# Shaping a nanobody against ribosome-binding factor A

The target is ribosome-binding factor A from Clostridia, a protein that helps the small ribosomal subunit mature. The modelled binding site spans part of its β-sheet and the neighbouring loops and helices.

Target sequence: MERIERISEEIKREISDIIQNELKDPRLSKLISITEVNVTKDLRYAKVYVSVMGSEEEKANSLEGLKSAAGFIRREIGRRVQLRYTPEIHFELDNSIERGAYITKLINETSAQNKGSKDPEDT

Starting nanobody: QVQLQESGGGLVQAGGSLRLSCVASGRISSDDIMVWFRQAPGKERKFVAAIRKEHTGYAESVKGRFTISRDNAKNTVHLQMNSLKPEDTAVYYCHSFNIFGTGHYWGKGTQVTVSS

Predicted starting complex, target first:
């Protein structure tokens, strides 16, 4: 596993734990999950994609709460992951679970050329 | 690993009620997110309701009419659907994943048809 990928996976685990156990902001939905973490090779930035199962208002409130906590989260990451330089944390909403059904459909359409398909959009 | 099976769909008149169930075979943690989606013909699959432990979330179009609940002892999630409308007509799918956004499992769906 490449160093950056290992760091990204470790940050993903730690941010998930911080959101679950350390943040008390009432704007944060309990139905948040981290779908992806992308860390730049120079370790300056970590883009964190979050999924929120809820209304558009609940998604917006959760994103606002996470952005408000970004400094705290960055400090906790620095303590937990032991990096020489802790990336700045940037949160974005990710509808990939809805689009995960889309991505799964896209993958299944590719595979359907070799076997039967369960996707209703196959021709 | 995990298989999800929905039941409880059917035909109901507008204003009526239905109760959907989703039974999981295999290990599902109470900390996993369980979700109901629905897909009307020719439309995208859309979020309806989700539950993790005691926490719930709803799409705006179903708030106050639908209630999601979970029986961890029976590995079952329910969707109580009241005050049904023709626009609720869809195939309803049960879905699970963990808080890391992985371990995705889908059921085969159950048809709900609401006649006017």
């Amino acid at each position: 596993m490449e160093r950056i990928e290992r760091i990204s996976e470790e940050i993903k685990r730690e941010i998930s734990d911080i959101i679950q156990n350390e943040l008390k902001d009432p704007r944060l939905s309990k139905l948040i999950s981290i779908t992806e973490v992308n860390v730049t090779k120079d370790l300056r930035y970590a883009k964190v994609y979050v999924s929120v199962m809820g209304s558009e208002e609940e998604k917006a409130n959760s994103l606002e709460g996470l952005k408000s906590a970004a400094g705290f989260i960055r400090r906790e990451i620095g303590r937990r992951v032991q990096l020489r330089y802790t990336p700045e944390i940037h949160f974005e909403l990710d509808n990939s679970i809805e689009r995960g059904a889309y991505i799964t459909k896209l993958i299944n359409e590719t595979s359907a050329q070799n076997k039967g398909s369960k996707d209703p959009e196959d021709t | 690993q995990v298989q999800l099976q929905e039941s409880g769909g059917g035909l109901v008149q507008a204003g009526g009620s239905l109760r959907l169930s989703c039974v999981a075979s295999g290990r599902i943690s109470s900390d996993d997110i369980m979700v109901w989606f629905r897909q009307a013909p020719g439309k995208e699959r859309k979020f309806v309701a989700a539950i993790r432990k005691e926490h719930t979330g709803y799409a705006e179009s179903v708030k106050g009419r639908f209630t999601i609940s979970r029986d961890n002892a029976k590995n079952t999630v329910h969707l109580q659907m009241n005050s049904l409308k023709p626009e609720d007509t869809a195939v309803y799918y049960c879905h699970s994943f963990n808080i890391f956004g992985t371990g995705h499992y889908w059921g085969k769906g159950t048809q709900v048809t609401v006649s006017s």

All structures and effects on binding here come from a computational model's assessment of the interface, not from measurement. Residues are numbered sequentially along each chain, without an antibody numbering scheme, and every change is in the nanobody, whose binding loops are CDR1, CDR2 and CDR3.

## The CDR3 tip and the CDR2 flank

The first design, p.Phe100Gly in CDR3, ranks lower than the start. Phe100 lies against target Arg13 and Ser16, with its backbone hydrogen-bonded to target Lys12. With glycine the model cannot place the nanobody reliably, perhaps because the loop loses packing surface and gains flexibility.

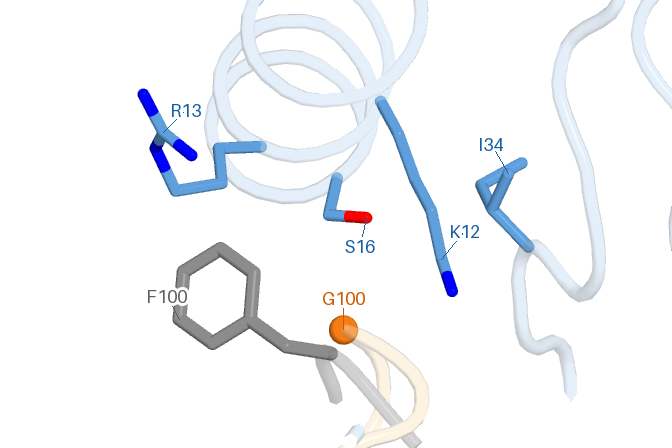
Close-up of p.Phe100Gly, with the old side chain gray, the new one orange, and target Lys12, Arg13, Ser16 and Ile34 blue. Here and below, any dashes link polar atoms that lie close in one sampled model; only those that persist from model to model count as bonds in the text.

With p.Gly57Phe in CDR2, computed binding goes down sharply. Gly57 only grazes target Leu31, Met53 and Glu58, and the phenylalanine design has no dependable binding geometry. There is probably too little room for a ring.

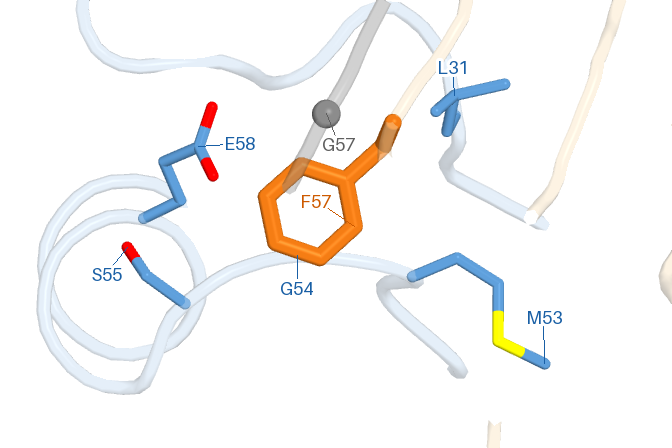
The change p.Gly57Phe beside target Leu31, Met53 and Glu58.

Next door, p.Tyr58Phe is predicted to be tolerated, without gain. Either ring merely brushes target Gly54, Ser55 and Glu58, so the hydroxyl seems dispensable. The start remains the best design so far.

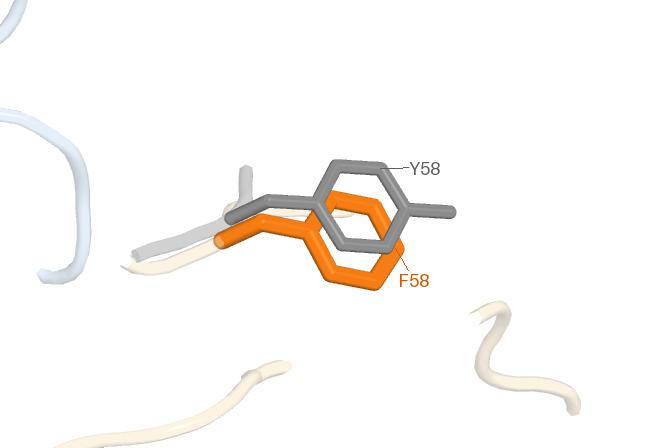
The change p.Tyr58Phe, with no target residue close enough to draw.

Back in CDR3, p.Phe100Tyr ranks higher and is carried forward. Tyrosine keeps an aromatic ring against target Ser16 but gives up the contacts with Lys12 and Arg13. Elsewhere, nanobody Glu44 gains a salt bridge to target Arg99, while nanobody Phe97 leaves target Ile97. This mixed exchange does not clearly explain the gain.

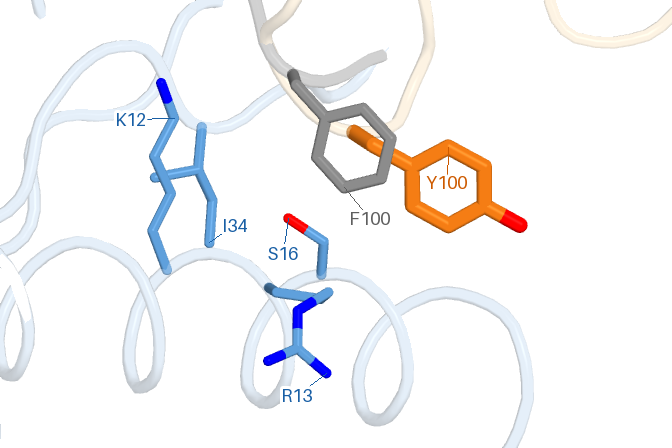
The change p.Phe100Tyr beside target Lys12, Arg13 and Ser16.

## The patch around target Leu31 and Met53

Combining p.Ile33Tyr in CDR1 with p.His95Phe and p.Phe97Glu in CDR3 makes the modelled interaction weaker. Tyr33 retains target Leu31, reaches Met53, and hydrogen-bonds to Gln20 and the Ile32 backbone. Nanobody Glu97 trades packing against target Ser33 and Met53 for hydrogen bonds to target Ser33 and Tyr102, while position 95 has no lasting contact either way. Nanobody His55 gains target Leu31, but nanobody Arg52 loses its bond to the target Lys30 backbone. New hydrogen bonds need not improve a design, since polar groups must shed water to form them.

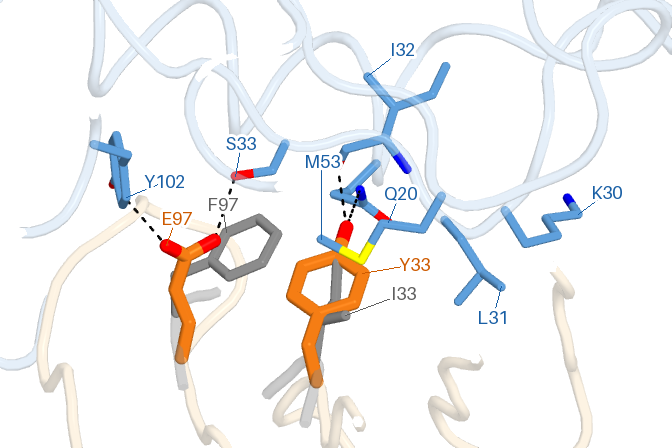
The changes p.Ile33Tyr and p.Phe97Glu among target Gln20, Leu31, Ser33, Met53 and Tyr102.

A design with p.Val35Gln in CDR1 plus p.His95Ala and p.Tyr100Asn in CDR3 ranks far lower, and its docking is uncertain. Polar amides replace both the valine against target Met53 and the ring against target Ser16. Either could be costly, and an indirect effect from position 95 is also possible.

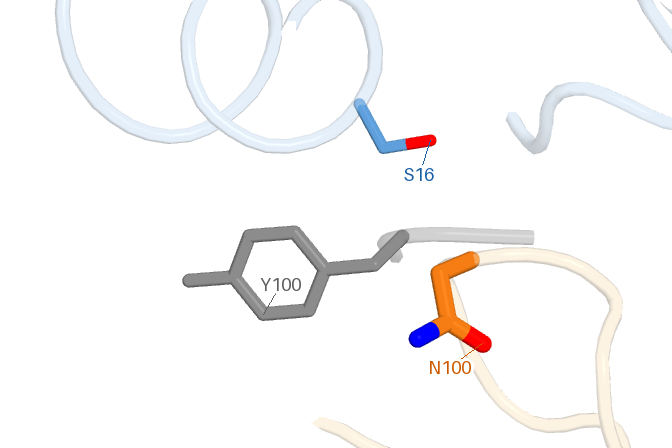
The change p.Tyr100Asn beside target Ser16.

Alone, p.Val35Phe is predicted to be severely damaging, again leaving no trustworthy placement. Phenylalanine is hydrophobic like valine, so the space beside target Met53 probably limits size. The design with only p.Phe100Tyr stays ahead.

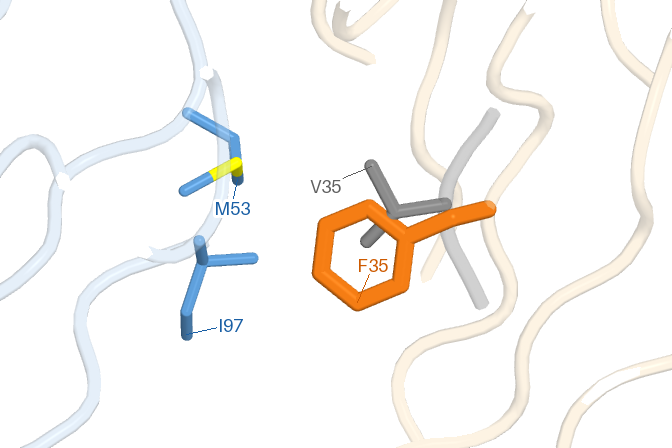
The change p.Val35Phe beside target Met53 and Ile97.

## The polar rim and target Ser33

Together, p.Gly57Ser in CDR2 and p.Ile99Val and p.Thr102Tyr in CDR3 are expected to enhance affinity, and all are kept. Ser57 offers a small hydroxyl-bearing side chain that hydrogen-bonds to target Glu58. Val99 preserves packing against target Gln20, and nanobody Tyr102 skims target Glu9 and Arg13, whereas threonine had no regular partner. The Glu44 salt bridge disappears, as does contact between nanobody Ala50 and target Met53. No single change can take the credit.

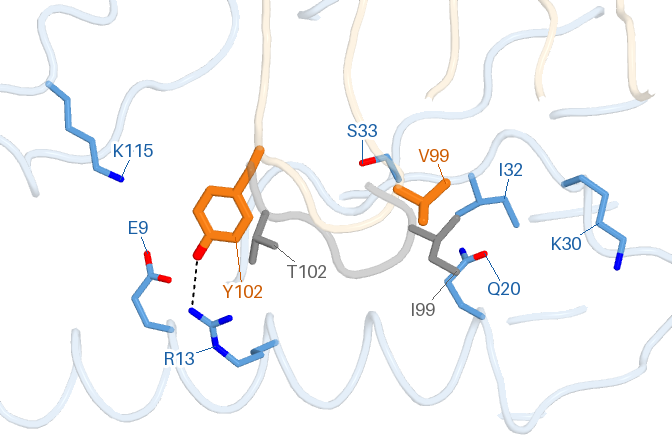
The changes p.Ile99Val and p.Thr102Tyr near target Glu9, Arg13 and Gln20.

On this background, p.Phe97Glu leaves computed binding about level and is not adopted. The ring's packing against target Ser33 and Met53 gives way to a hydrogen bond with that serine. Nanobody Ile33 now reaches Met53, which may help compensate.

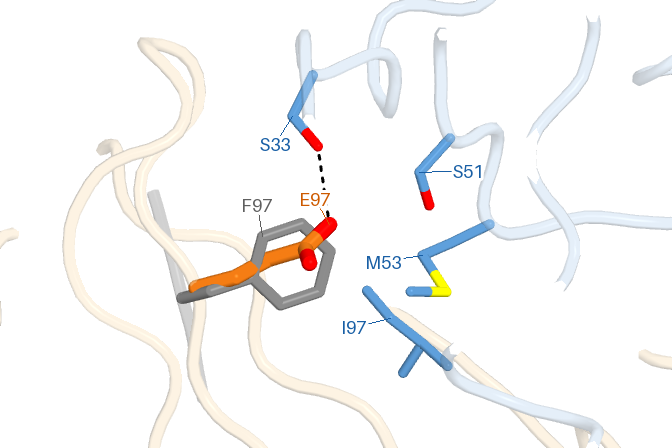
The change p.Phe97Glu beside target Ser33, Ser51 and Met53.

The combination of p.Ser57Gly in CDR2 with p.Gly101Pro and p.Tyr102Trp in CDR3 ranks about the same and is set aside. Gly57 loses the bond to target Glu58, and Pro101 loses glycine's faint contacts. The large Trp102 rests against target Lys12, Arg13 and Ile34 and hydrogen-bonds to Ser16. As the nanobody shifts, its gains include a backbone bond from Arg45 to target Glu98, but its Arg52 releases target Gln20, Lys30 and Leu31. Gains and losses appear to cancel.

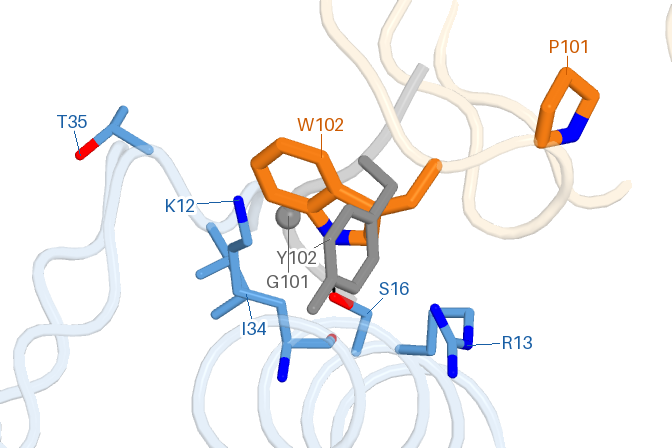
The changes p.Tyr102Trp and p.Gly101Pro near target Lys12, Arg13, Ser16 and Ile34, with the old binder laid onto the new pose.

Reverting the CDR3 tip with p.Tyr100Phe makes computed binding go down, so tyrosine stays. Here Tyr100 touches target Ser16 and Asp17, while phenylalanine reaches only Ser16. A ring with a polar end seems better suited to this polar helix surface.

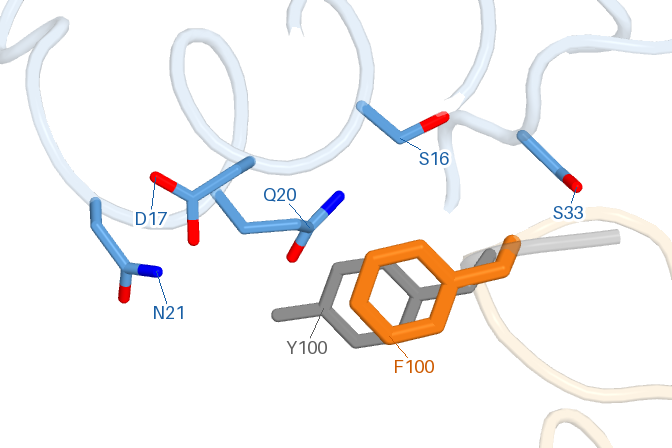
The change p.Tyr100Phe beside target Ser16, Asp17 and Gln20.

## CDR1 and the framework

The CDR1 change p.Ile33Ser is expected to reduce affinity greatly and is dropped. Isoleucine sits against target Leu31, which the short, polar serine hardly reaches. Nanobody Arg52 also loses its bond to the target Lys30 backbone, as in the Tyr33 design. Isoleucine may therefore both cover the leucine and support the neighbouring bond.

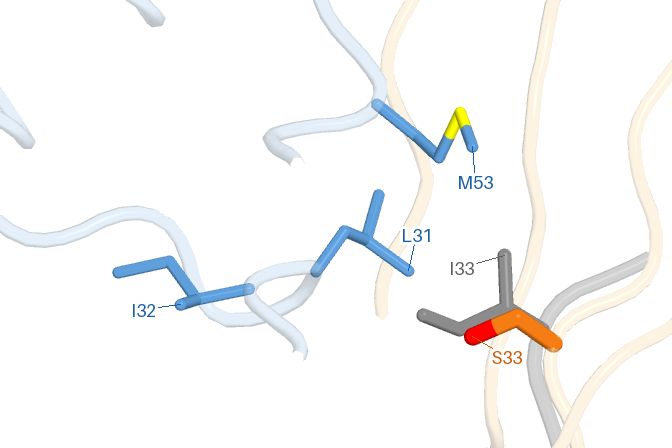
The change p.Ile33Ser beside target Leu31, Ile32 and Met53.

With p.Met34Thr, one position along, the modelled interaction gets stronger, giving a new best design so far. Neither residue touches the target consistently, yet nanobody Arg45, His95 and His104 gain packing against target Arg99, Ile103 and Leu106, respectively. The effect is presumably indirect, perhaps through the nanobody's own packing.

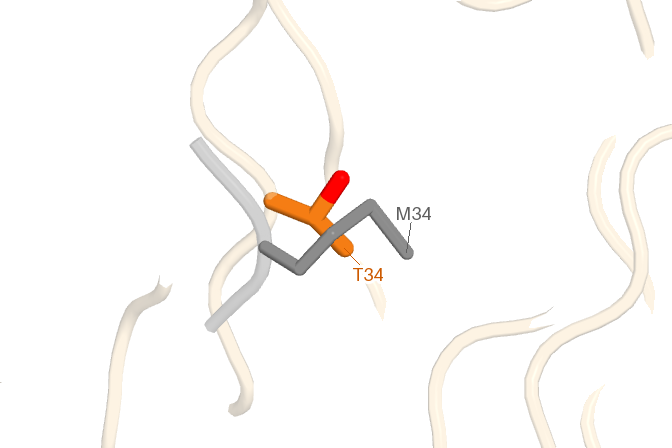
The change p.Met34Thr, with no target residue near enough to show.

## CDR3 along the target strand

Introducing p.Gly101Asp is predicted to be damaging, and it is not kept. Glycine's backbone hydrogen-bonds to target Ser33, whereas aspartate finds no stable partner. The nanobody shifts, bringing its Tyr102 to target Ser16 and Asp17 and moving its Arg45 from target Arg99 to Ile103. Its Phe47 loses a backbone bond to target Glu98, and its Arg52 leaves target Leu31. These losses may outweigh the gains.

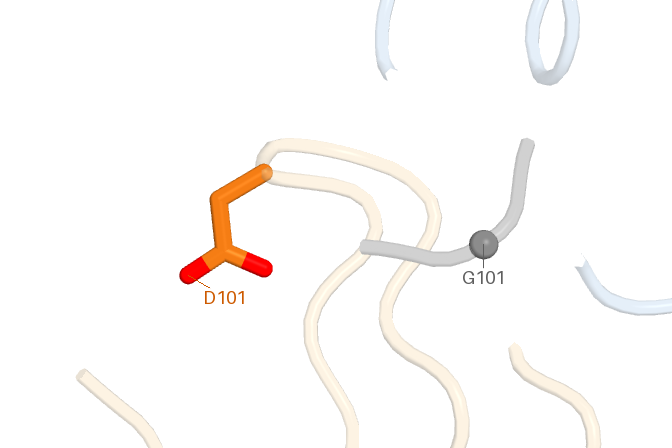
The change p.Gly101Asp, with the old binder laid onto the new pose and no target residue close enough to draw.

When p.Arg52Ser in CDR2 joins p.Asn98Tyr and p.Gly101His in CDR3, computed binding falls steeply and the design is discarded. No convincing complex emerges. Serine is probably too short to replace Arg52 at target Gln20, Lys30 and Leu31, and the new rings may disturb the backbone bonds from positions 98 and 101 to target Ser33. Their effects cannot be separated.

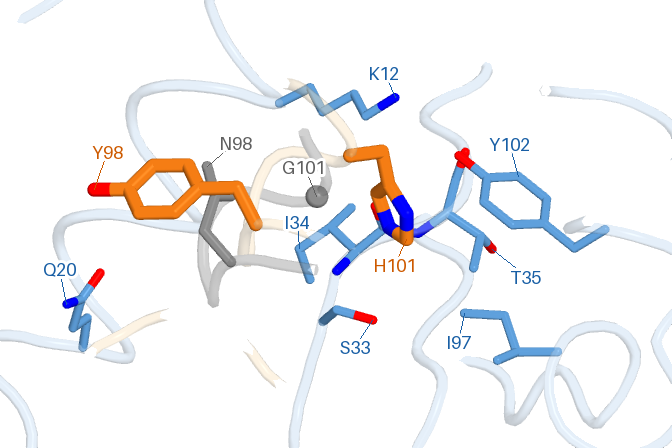
The changes p.Gly101His and p.Asn98Tyr near target Ser33, Ile34 and Thr35.

A design combining p.Phe97Glu, p.Gly101Asp and p.Gly103Lys, all in CDR3, ranks higher and is kept. Glu97 hydrogen-bonds to target Ser33, Asp101 only grazes target Lys12, and position 103 still has no persistent contact. The nanobody shifts so that Tyr100 gains a backbone bond to target Ser16 and packing against Gln20, while its Tyr102 meets target Ser33. Framework Arg45 leaves target Arg99, and framework Phe47 leaves target Glu98. Alone, Glu97 was neutral on an earlier background and Asp101 was unfavorable, so the benefit may come from Lys103 or from the charges reshaping the loop together.

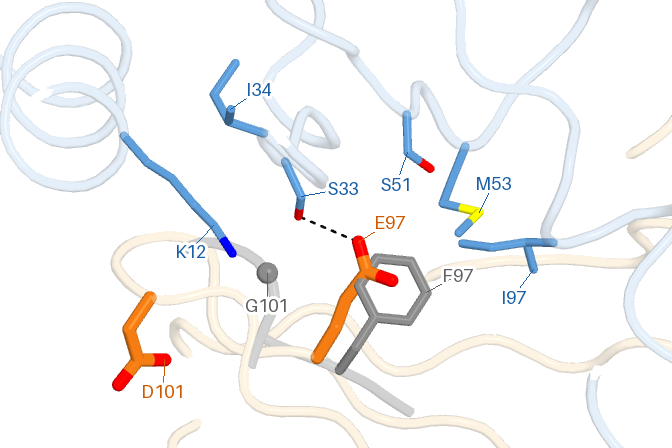
The changes p.Phe97Glu and p.Gly101Asp near target Lys12, Ser33 and Met53.

## The whole interface

This last design is the best overall and ranks far higher than the start, with a confidently predicted interface. It carries p.Met34Thr, p.Gly57Ser, p.Phe97Glu, p.Ile99Val, p.Phe100Tyr, p.Gly101Asp, p.Thr102Tyr and p.Gly103Lys.

Final nanobody: QVQLQESGGGLVQAGGSLRLSCVASGRISSDDITVWFRQAPGKERKFVAAIRKEHTSYAESVKGRFTISRDNAKNTVHLQMNSLKPEDTAVYYCHSENVYDYKHYWGKGTQVTVSS

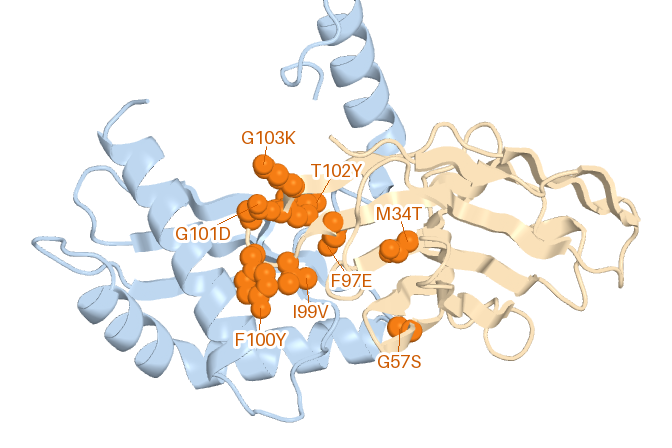
The final complex, with the target pale blue, the nanobody pale orange, and side chains that differ from the start as orange spheres.

The predictions favor a closely fitted hydrophobic centre: nanobody Ile33 on target Leu31, a compact Val35 on target Met53, and the framework aromatics Phe37, Phe47 and Trp106 over the patch formed by target Met53 and Ile97. Around it, they favor a long Arg52 bonding to target Gln20 and the Lys30 backbone, a small residue at 57 near target Glu58, and tyrosine at 100 against the target helix. Position 97 can meet target Ser33 with either a ring or a carboxylate.

They argue against bulk at nanobody positions 35 and 57, a small polar residue at 33, and loss of the ring at 100. They also favor threonine at 34, away from direct contact, and support Asp101 only in the company of Glu97 and Lys103.